Scientist: The target is a TfoX N-terminal domain-containing protein.

Target sequence: MPATIRNSLLWIFDAFERDATYIRRRMFGCDAAYIDGLLCLVAADREKPWNGLLVCTSRERHAALIDEIPALQPHPVLGKWLYVAQESPDFEAVAEQLTALVLARDPRVGVEPKPRKPAAKRAMRAPRSSKH

Starting minibinder: DEVLLGGLTPAQRREVIRALRNSPAARRAIRRVLRAGQPDEEAAVAIFEAAESSGTISPETMSKIRNVLMSFYDPDYSDKAKLSFLREVLGDDQ

Backbone model:
Amino acid sequence: MPATIRNSLLWIFDAFERDATYIRRRMFGCDAAYIDGLLCLVAADREKPWNGLLVCTSRERHAALIDEIPALQPHPVLGKWLYVAQESPDFEAVAEQLTALVLARDPRVGVEPKPRKPAAKRAMRAPRSSKH
Amino acid sequence: DEVLLGGLTPAQRREVIRALRNSPAARRAIRRVLRAGQPDEEAAVAIFEAAESSGTISPETMSKIRNVLMSFYDPDYSDKAKLSFLREVLGDDQ
Repeated sequence: MPATIRNSLLWIFDAFERDATYIRRRMFGCDAAYIDGLLCLVAADREKPWNGLLVCTSRERHAALIDEIPALQPHPVLGKWLYVAQESPDFEAVAEQLTALVLARDPRVGVEPKPRKPAAKRAMRAPRSSKH
Repeated sequence: DEVLLGGLTPAQRREVIRALRNSPAARRAIRRVLRAGQPDEEAAVAIFEAAESSGTISPETMSKIRNVLMSFYDPDYSDKAKLSFLREVLGDDQ
């Protein structure tokens, strides 16, 4: 038995367990769900404002998502993402709506993880020392 | 001009910078990220875990570090802003 309780909101991701593309990763004491390689939801059972469900999306999709799910609001730290706090009276219903959108591949939920690219190291280009 | 990462006050931001600067493991992780020039999500996780592993940072301060590093997941915070923060942590004696 772990000395600390596991993320109490992991039940939200149970809906994803039959989806072959589902991957769950732990980050900063939170749990992130990926579907089709897209980062979709973060279940956070920590201190405010990390106590609820984060919806990984873009700012241009906020209005449509909030219109459909009015309990969502921009996250106070990650304002490009939407959030519903665990103490929201609608929390469980909203969580079910969000997992249904993700399973349906709704384009309003899910962001591509930032790709890793080779980058110039602090404006360095090619080595210029005695090579030639 | 830059939006403050993690929603911290200037005093809280300074607290986070000092805590990271005083962690040799966090400094090593930050140097690797600056060398690669990619302040992405994996970089933020690596820095957080290095800071946590030092055992010298209070839980209260680690929570503020979480707020800052989770901002690396937000594409609206530019790579320039993220790298500028990390450079400030390492800062020279000046």

All structures and outcomes here are computed rather than measured, with each effect judged by comparing the scores of predicted interfaces.

The first round is R35D, in the binder's second helix. What happens?

Colleague: It ranks about level with the starting design, which remains the parent. Neither arginine nor aspartate keeps a steady target contact, which probably explains why reversing the charge matters little.

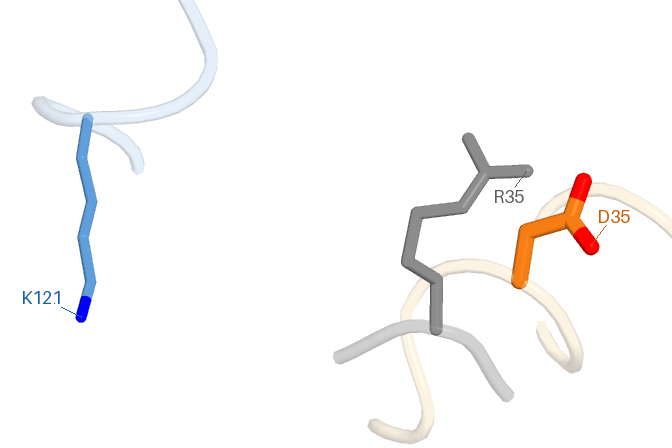
R35D near target Lys121, with the old side chain gray, the new one orange and target residues blue. These views use one predicted model apiece and draw its polar contacts as dashes; the text follows the consensus of the predictions, so the two can differ.

Scientist: And R66F, in helix 4?

Colleague: The score hardly moves, so the parent stays. Arginine forms a salt bridge with target Glu47, packs against Phe28 and hydrogen-bonds to its backbone. In a shifted pose, phenylalanine lies against target Phe28, Cys30, Arg46 and Trp50, perhaps making up for the lost polar bonds.

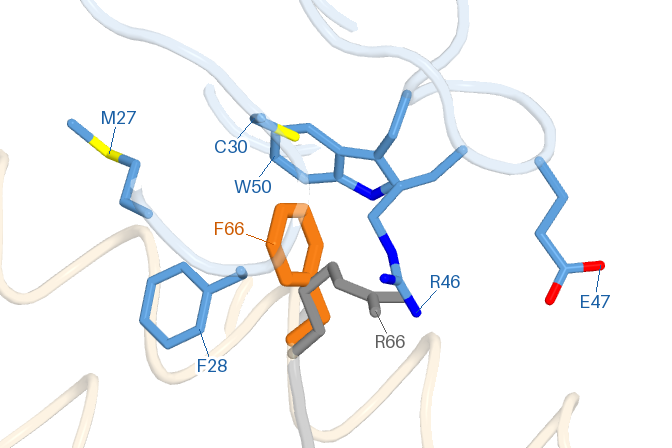
R66F with target Phe28, Cys30, Arg46, Glu47 and Trp50.

Scientist: What about E41V, S63R and D79Y together?

Colleague: The variant underperforms in silico and has no reliable pose. In the parent, binder Ser63 hydrogen-bonds to target Glu47, while binder Asp79 pairs with target Lys114 and Glu41 grazes it. No single substitution can be blamed.

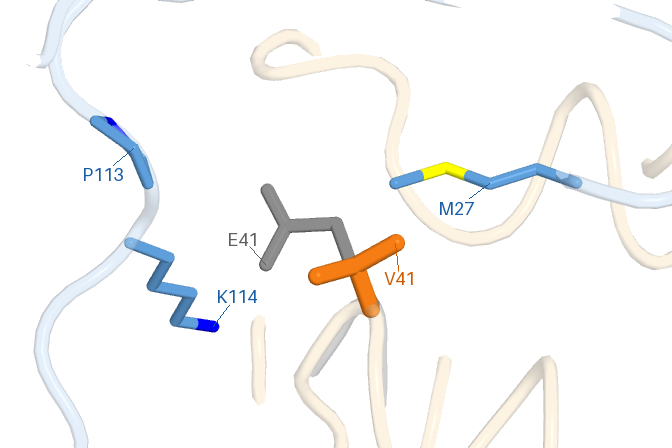
E41V overlaid on the parent's pose, with target Met27, Pro113 and Lys114.

Scientist: How does L69F fare, in helix 4?

Colleague: The modelled interaction gets stronger, making this the new parent. Both side chains pack against target Phe28, but an aromatic ring may fit it better. The pose shifts, bringing binder Phe72 onto Phe28 and moving binder Lys82 away from the like charge of target Lys114.

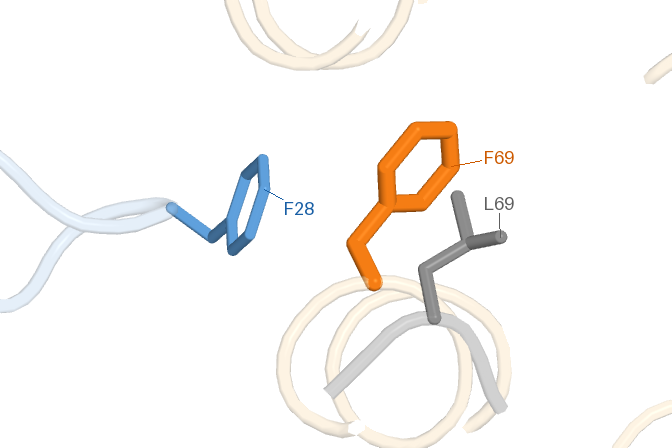
L69F beside target Phe28.

Scientist: What does E42K do in helix 3?

Colleague: It ranks lower. Glutamate rests against target Pro118, whereas lysine finds no lasting partner, and the shifted pose takes binder Phe72 off target Phe28. This stretch of the target is rich in arginine and lysine, so it may repel another positive charge.

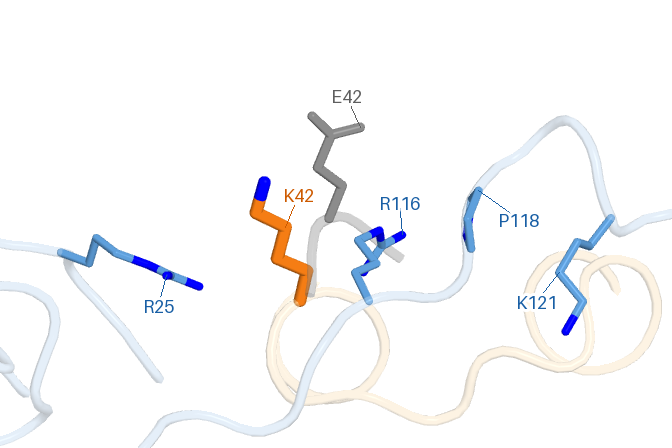
E42K with target Arg25, Arg116, Pro118 and Lys121.

Scientist: And F72Y, in helix 4?

Colleague: It ties with the parent and is not kept. The ring leaves target Phe28 for Lys114, and the tyrosine hydrogen-bonds with Lys114 and the backbone of Pro115, apparently an even trade.

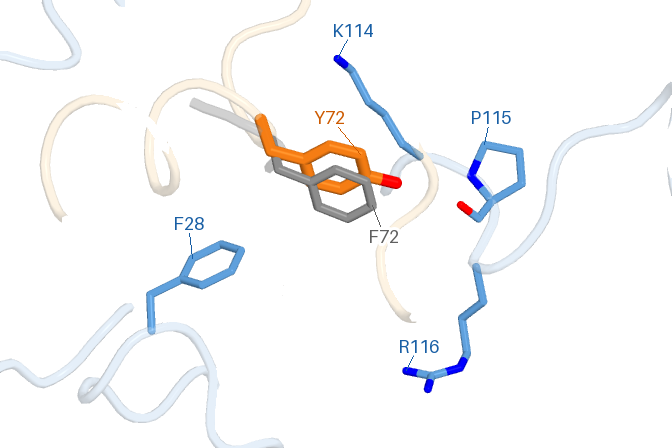
F72Y with target Phe28, Lys114, Pro115 and Arg116.

Scientist: What about F72Q at the same position?

Colleague: There is no clear change, and the parent stands. The pose shifts, but glutamine still lies against target Phe28, suggesting that this parent needs no ring here.

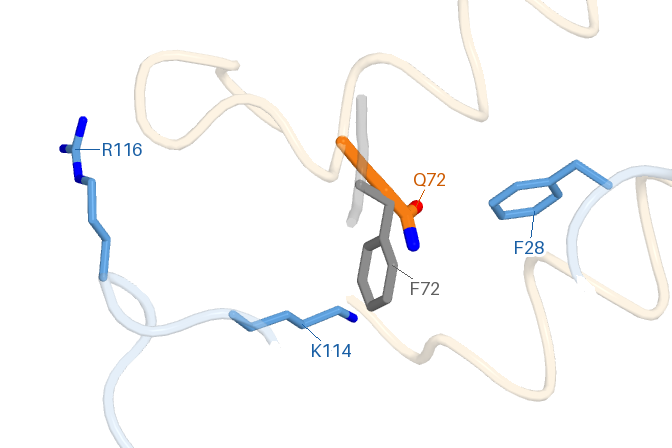
F72Q with target Phe28, Lys114 and Arg116.

Scientist: How about M70Q, also in helix 4?

Colleague: It is far inferior by the score. Methionine nestles among target Met27, Phe28, Trp50 and Leu78, and with glutamine no dependable pose emerges. A polar amide probably cannot shed its water cheaply enough for such a greasy site.

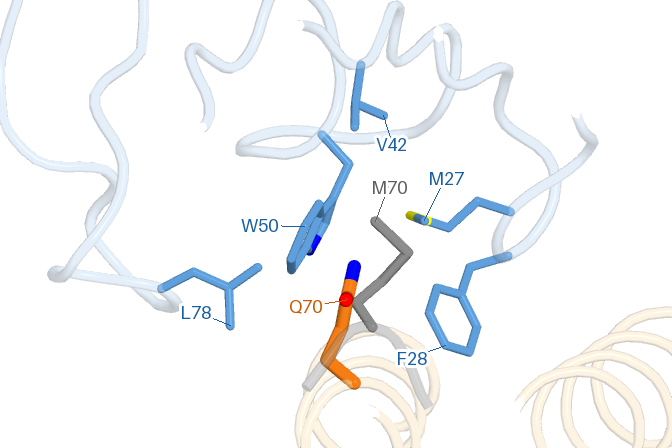
M70Q among target Met27, Phe28, Trp50 and Leu78.

Scientist: And S63K, earlier in that helix?

Colleague: The modelled interaction gets much weaker. Serine sits against target Glu47 and hydrogen-bonds to it, while the lysine variant cannot be placed with confidence. Opposite charges might seem a good match, but the site may lack room for a long side chain, which would also fit the earlier variant containing S63R.

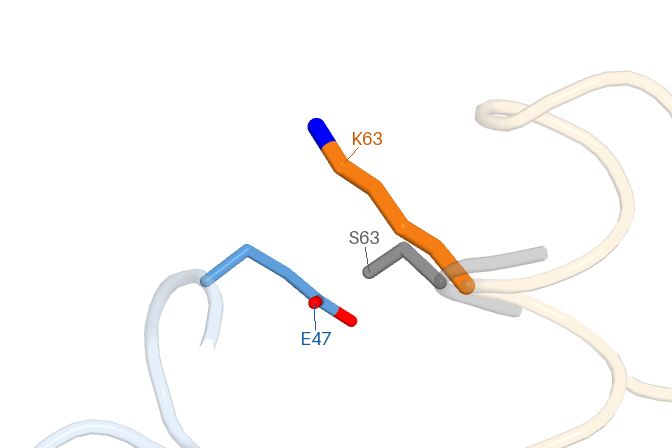
S63K beside target Glu47.

Scientist: What comes of V45E, in helix 3?

Colleague: It outperforms the parent in silico by a wide margin and replaces it. Valine only packs against target Phe28. Glutamate keeps that contact, reaches Arg26 and hydrogen-bonds to the Phe28 backbone, while binder Met70 gains target Cys30. The carboxylate plausibly anchors the edge of the hydrophobic patch.

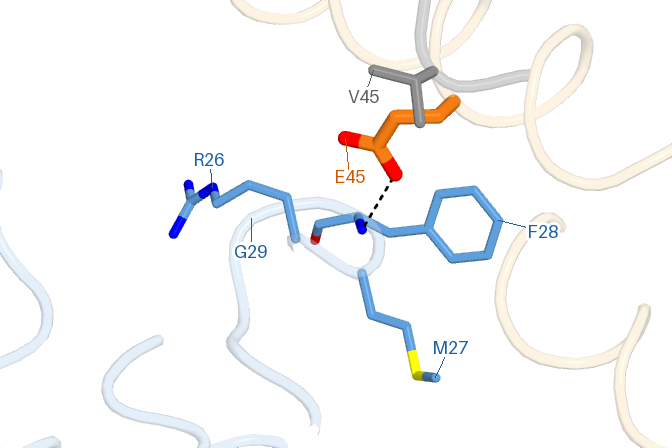
V45E with target Arg26, Met27, Phe28 and Gly29.

Scientist: What about Q38E, D74N and D92L together, all in loops?

Colleague: The combination ranks higher, and all three carry forward. Binder Asn74 settles against target Leu78, which aspartate only brushed. Position 38 goes from no stable contact to grazing target Pro118, and position 92 has none either way. Elsewhere, binder Val3 meets target Val77, and binder Glu42 and Glu52 form salt bridges with target Arg116 and Arg46, respectively. The credit cannot be divided among the substitutions.

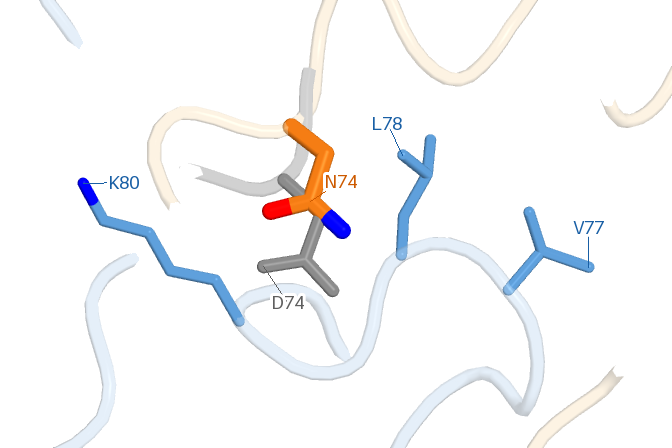
D74N with target Val77, Leu78 and Lys80.

Scientist: How does F72Y do on this parent?

Colleague: This time it ranks far lower. Binder Phe72 now has no consistent target contact, and tyrosine merely skims target Phe28 and Lys114. The pose shifts, pulling binder Val3 off target Val77 and binder Pro75 off target Lys80. A substitution tolerated in one parent can be costly in another.

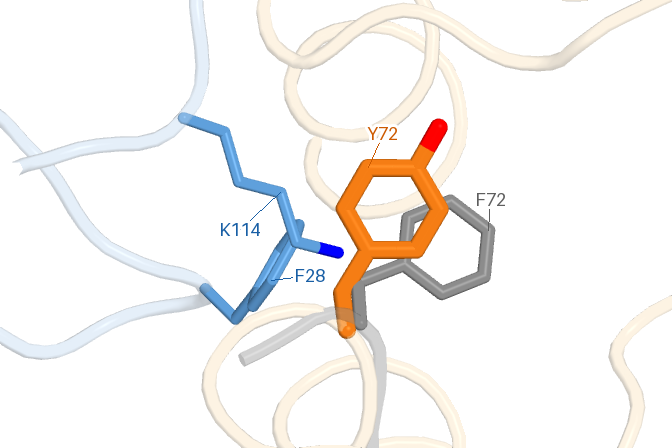
F72Y with target Phe28 and Lys114.

Scientist: And E49F, R66V and N67A, across helices 3 and 4?

Colleague: Together they greatly weaken the modelled interaction. Position 66 keeps its packing on target Arg46 and Trp50 but loses the bonds to Glu47 and the Phe28 backbone. Alanine at 67 packs against target Trp50 and Val77 without asparagine's hydrogen bond to Trp50, and position 49 loses its faint touch on target Arg26. The pose shifts too. Lost polar bonds may be responsible, though no substitution is isolated.

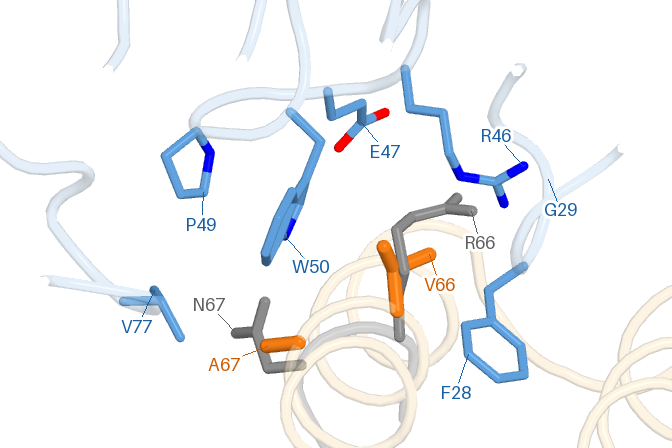
R66V and N67A with target Phe28, Arg46, Glu47, Trp50 and Val77.

Scientist: What about E2K near the N-terminus, with A44P and F48M in helix 3?

Colleague: That set badly underperforms in silico. Positions 44 and 48 still touch target Phe28, and position 2 has no steady partner before or after. Several other contacts vanish, including binder Glu42's salt bridge with target Arg116. Proline may distort the helix, but the other substitutions could contribute.

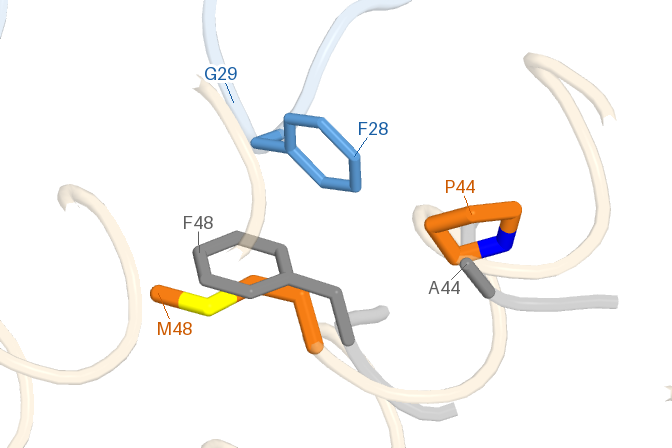
F48M and A44P with target Phe28 and Gly29.

Scientist: And F48Y alone?

Colleague: By the score, it is much inferior. Tyrosine keeps phenylalanine's packing on target Phe28 and adds contact with Gly29 and a hydrogen bond to the Phe28 backbone, while binder Val3 loses target Val77. These contacts do not readily explain so large a drop.

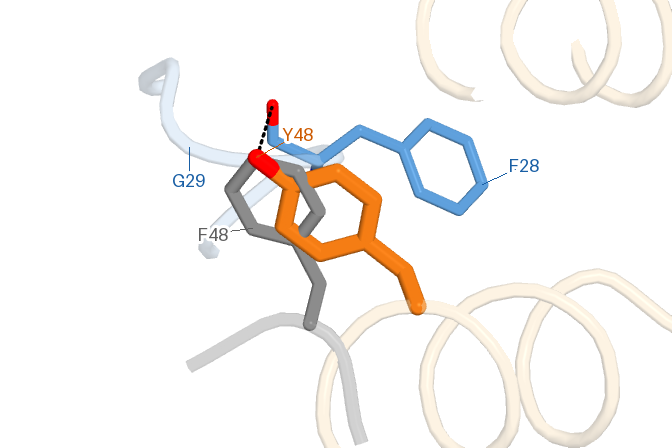
F48Y with target Phe28 and Gly29.

Scientist: What happens with Y73A, in helix 4?

Colleague: The ranking falls steeply. Tyrosine spans target Met27, Phe28, Leu39, Leu78 and Trp81, whereas alanine reaches only Met27. The pose shifts, and salt bridges to target Arg116 and Arg59 break. The large ring probably fills a hydrophobic hollow and steadies the binder.

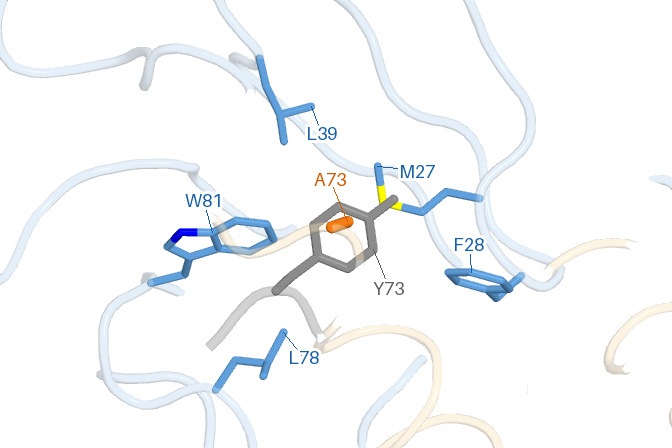
Y73A among target Met27, Phe28, Leu39, Leu78 and Trp81.

Scientist: How about E45W, F48I and E49H, all in helix 3?

Colleague: They rank far below the parent, with no trustworthy pose. Binder Glu45 and Phe48 both lie against target Phe28 in the parent, and Glu49 just reaches target Arg26. Replacing Glu45 removes the carboxylate bonded to the Phe28 backbone, a plausible but unproven cause.

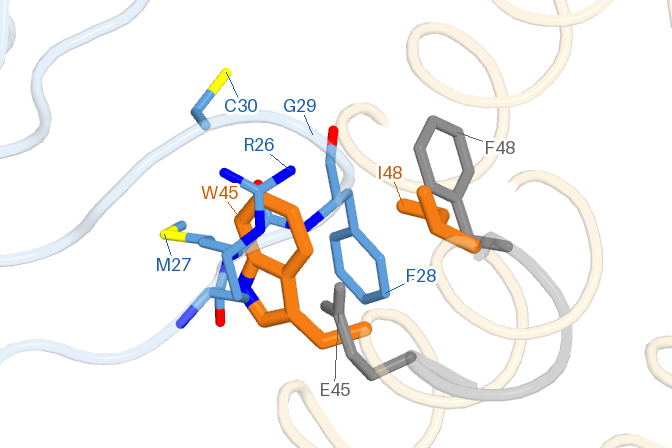
E45W and F48I overlaid on the parent's pose, with target Arg26 through Cys30.

Scientist: And E45N, F48Y and F69L?

Colleague: The modelled interaction becomes far weaker, and the placement is uncertain. All three original residues pack against target Phe28. F48Y is costly alone, and the other two substitutions remove residues that earlier raised the ranking, so each could play a part.

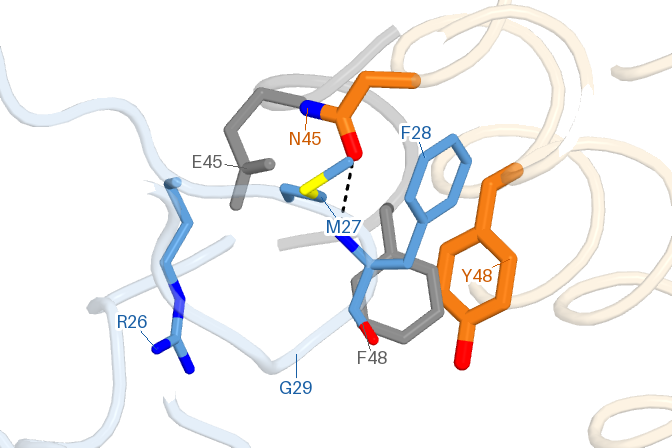
E45N and F48Y with target Arg26, Met27, Phe28 and Gly29.

Scientist: What does N67S do in helix 4?

Colleague: It underperforms heavily in silico. Serine hydrogen-bonds to target Trp50 just as asparagine does, and also touches target Val77, so the contacts leave the loss unexplained.

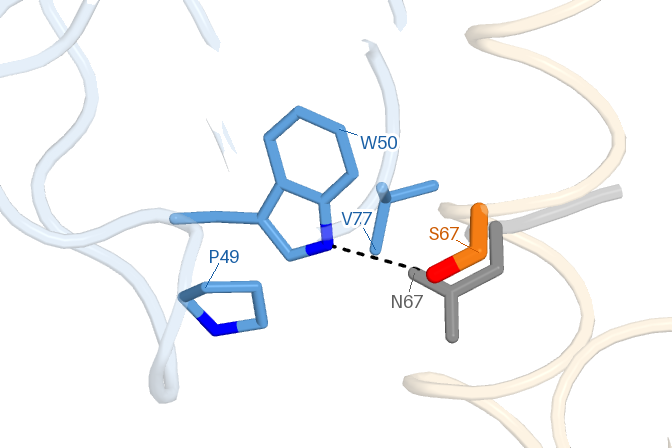
N67S with target Pro49, Trp50 and Val77.

Scientist: Which design is best overall?

Colleague: The one carrying L69F, V45E, Q38E, D74N and D92L. It ranks far above the start, and its interface is predicted with confidence.

Final sequence: DEVLLGGLTPAQRREVIRALRNSPAARRAIRRVLRAGEPDEEAAEAIFEAAESSGTISPETMSKIRNVFMSFYNPDYSDKAKLSFLREVLGLDQ

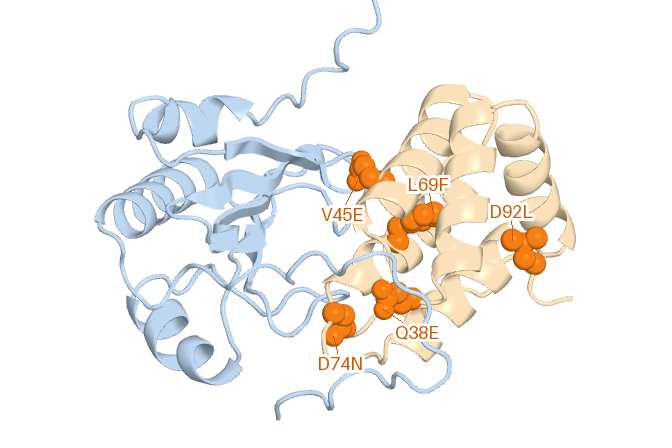
The final complex, with the target pale blue, the binder pale orange and side chains that differ from the start as orange spheres.

Scientist: So what does this target want from a binder?

Colleague: The predictions favor a hydrophobic core around target Phe28, supplied by binder helices 3 and 4. That means phenylalanine at 48 and 69, methionine at 70 reaching toward target Trp50, and a large aromatic side chain such as Tyr73 extending to target Leu39, Leu78 and Trp81.

Around that core, they favor binder Glu45 bonded to the target's Phe28 backbone, a small serine at 63 against target Glu47, and asparagine at 67 against target Trp50. Binder Arg66 ties into Glu47 and the Phe28 backbone, although phenylalanine does about as well in the starting design. At the rim, acidic binder residues 42, 52, 76 and 79 meet target Arg116, Arg46, Arg59 and Lys114, respectively.

The predictions argue against lysine at 42 or 63, glutamine at 70 and shrinking Tyr73. Even the mild-looking F48Y and N67S rank far lower, as does F72Y in the final design, so keeping or adding a contact does not guarantee stronger predicted binding.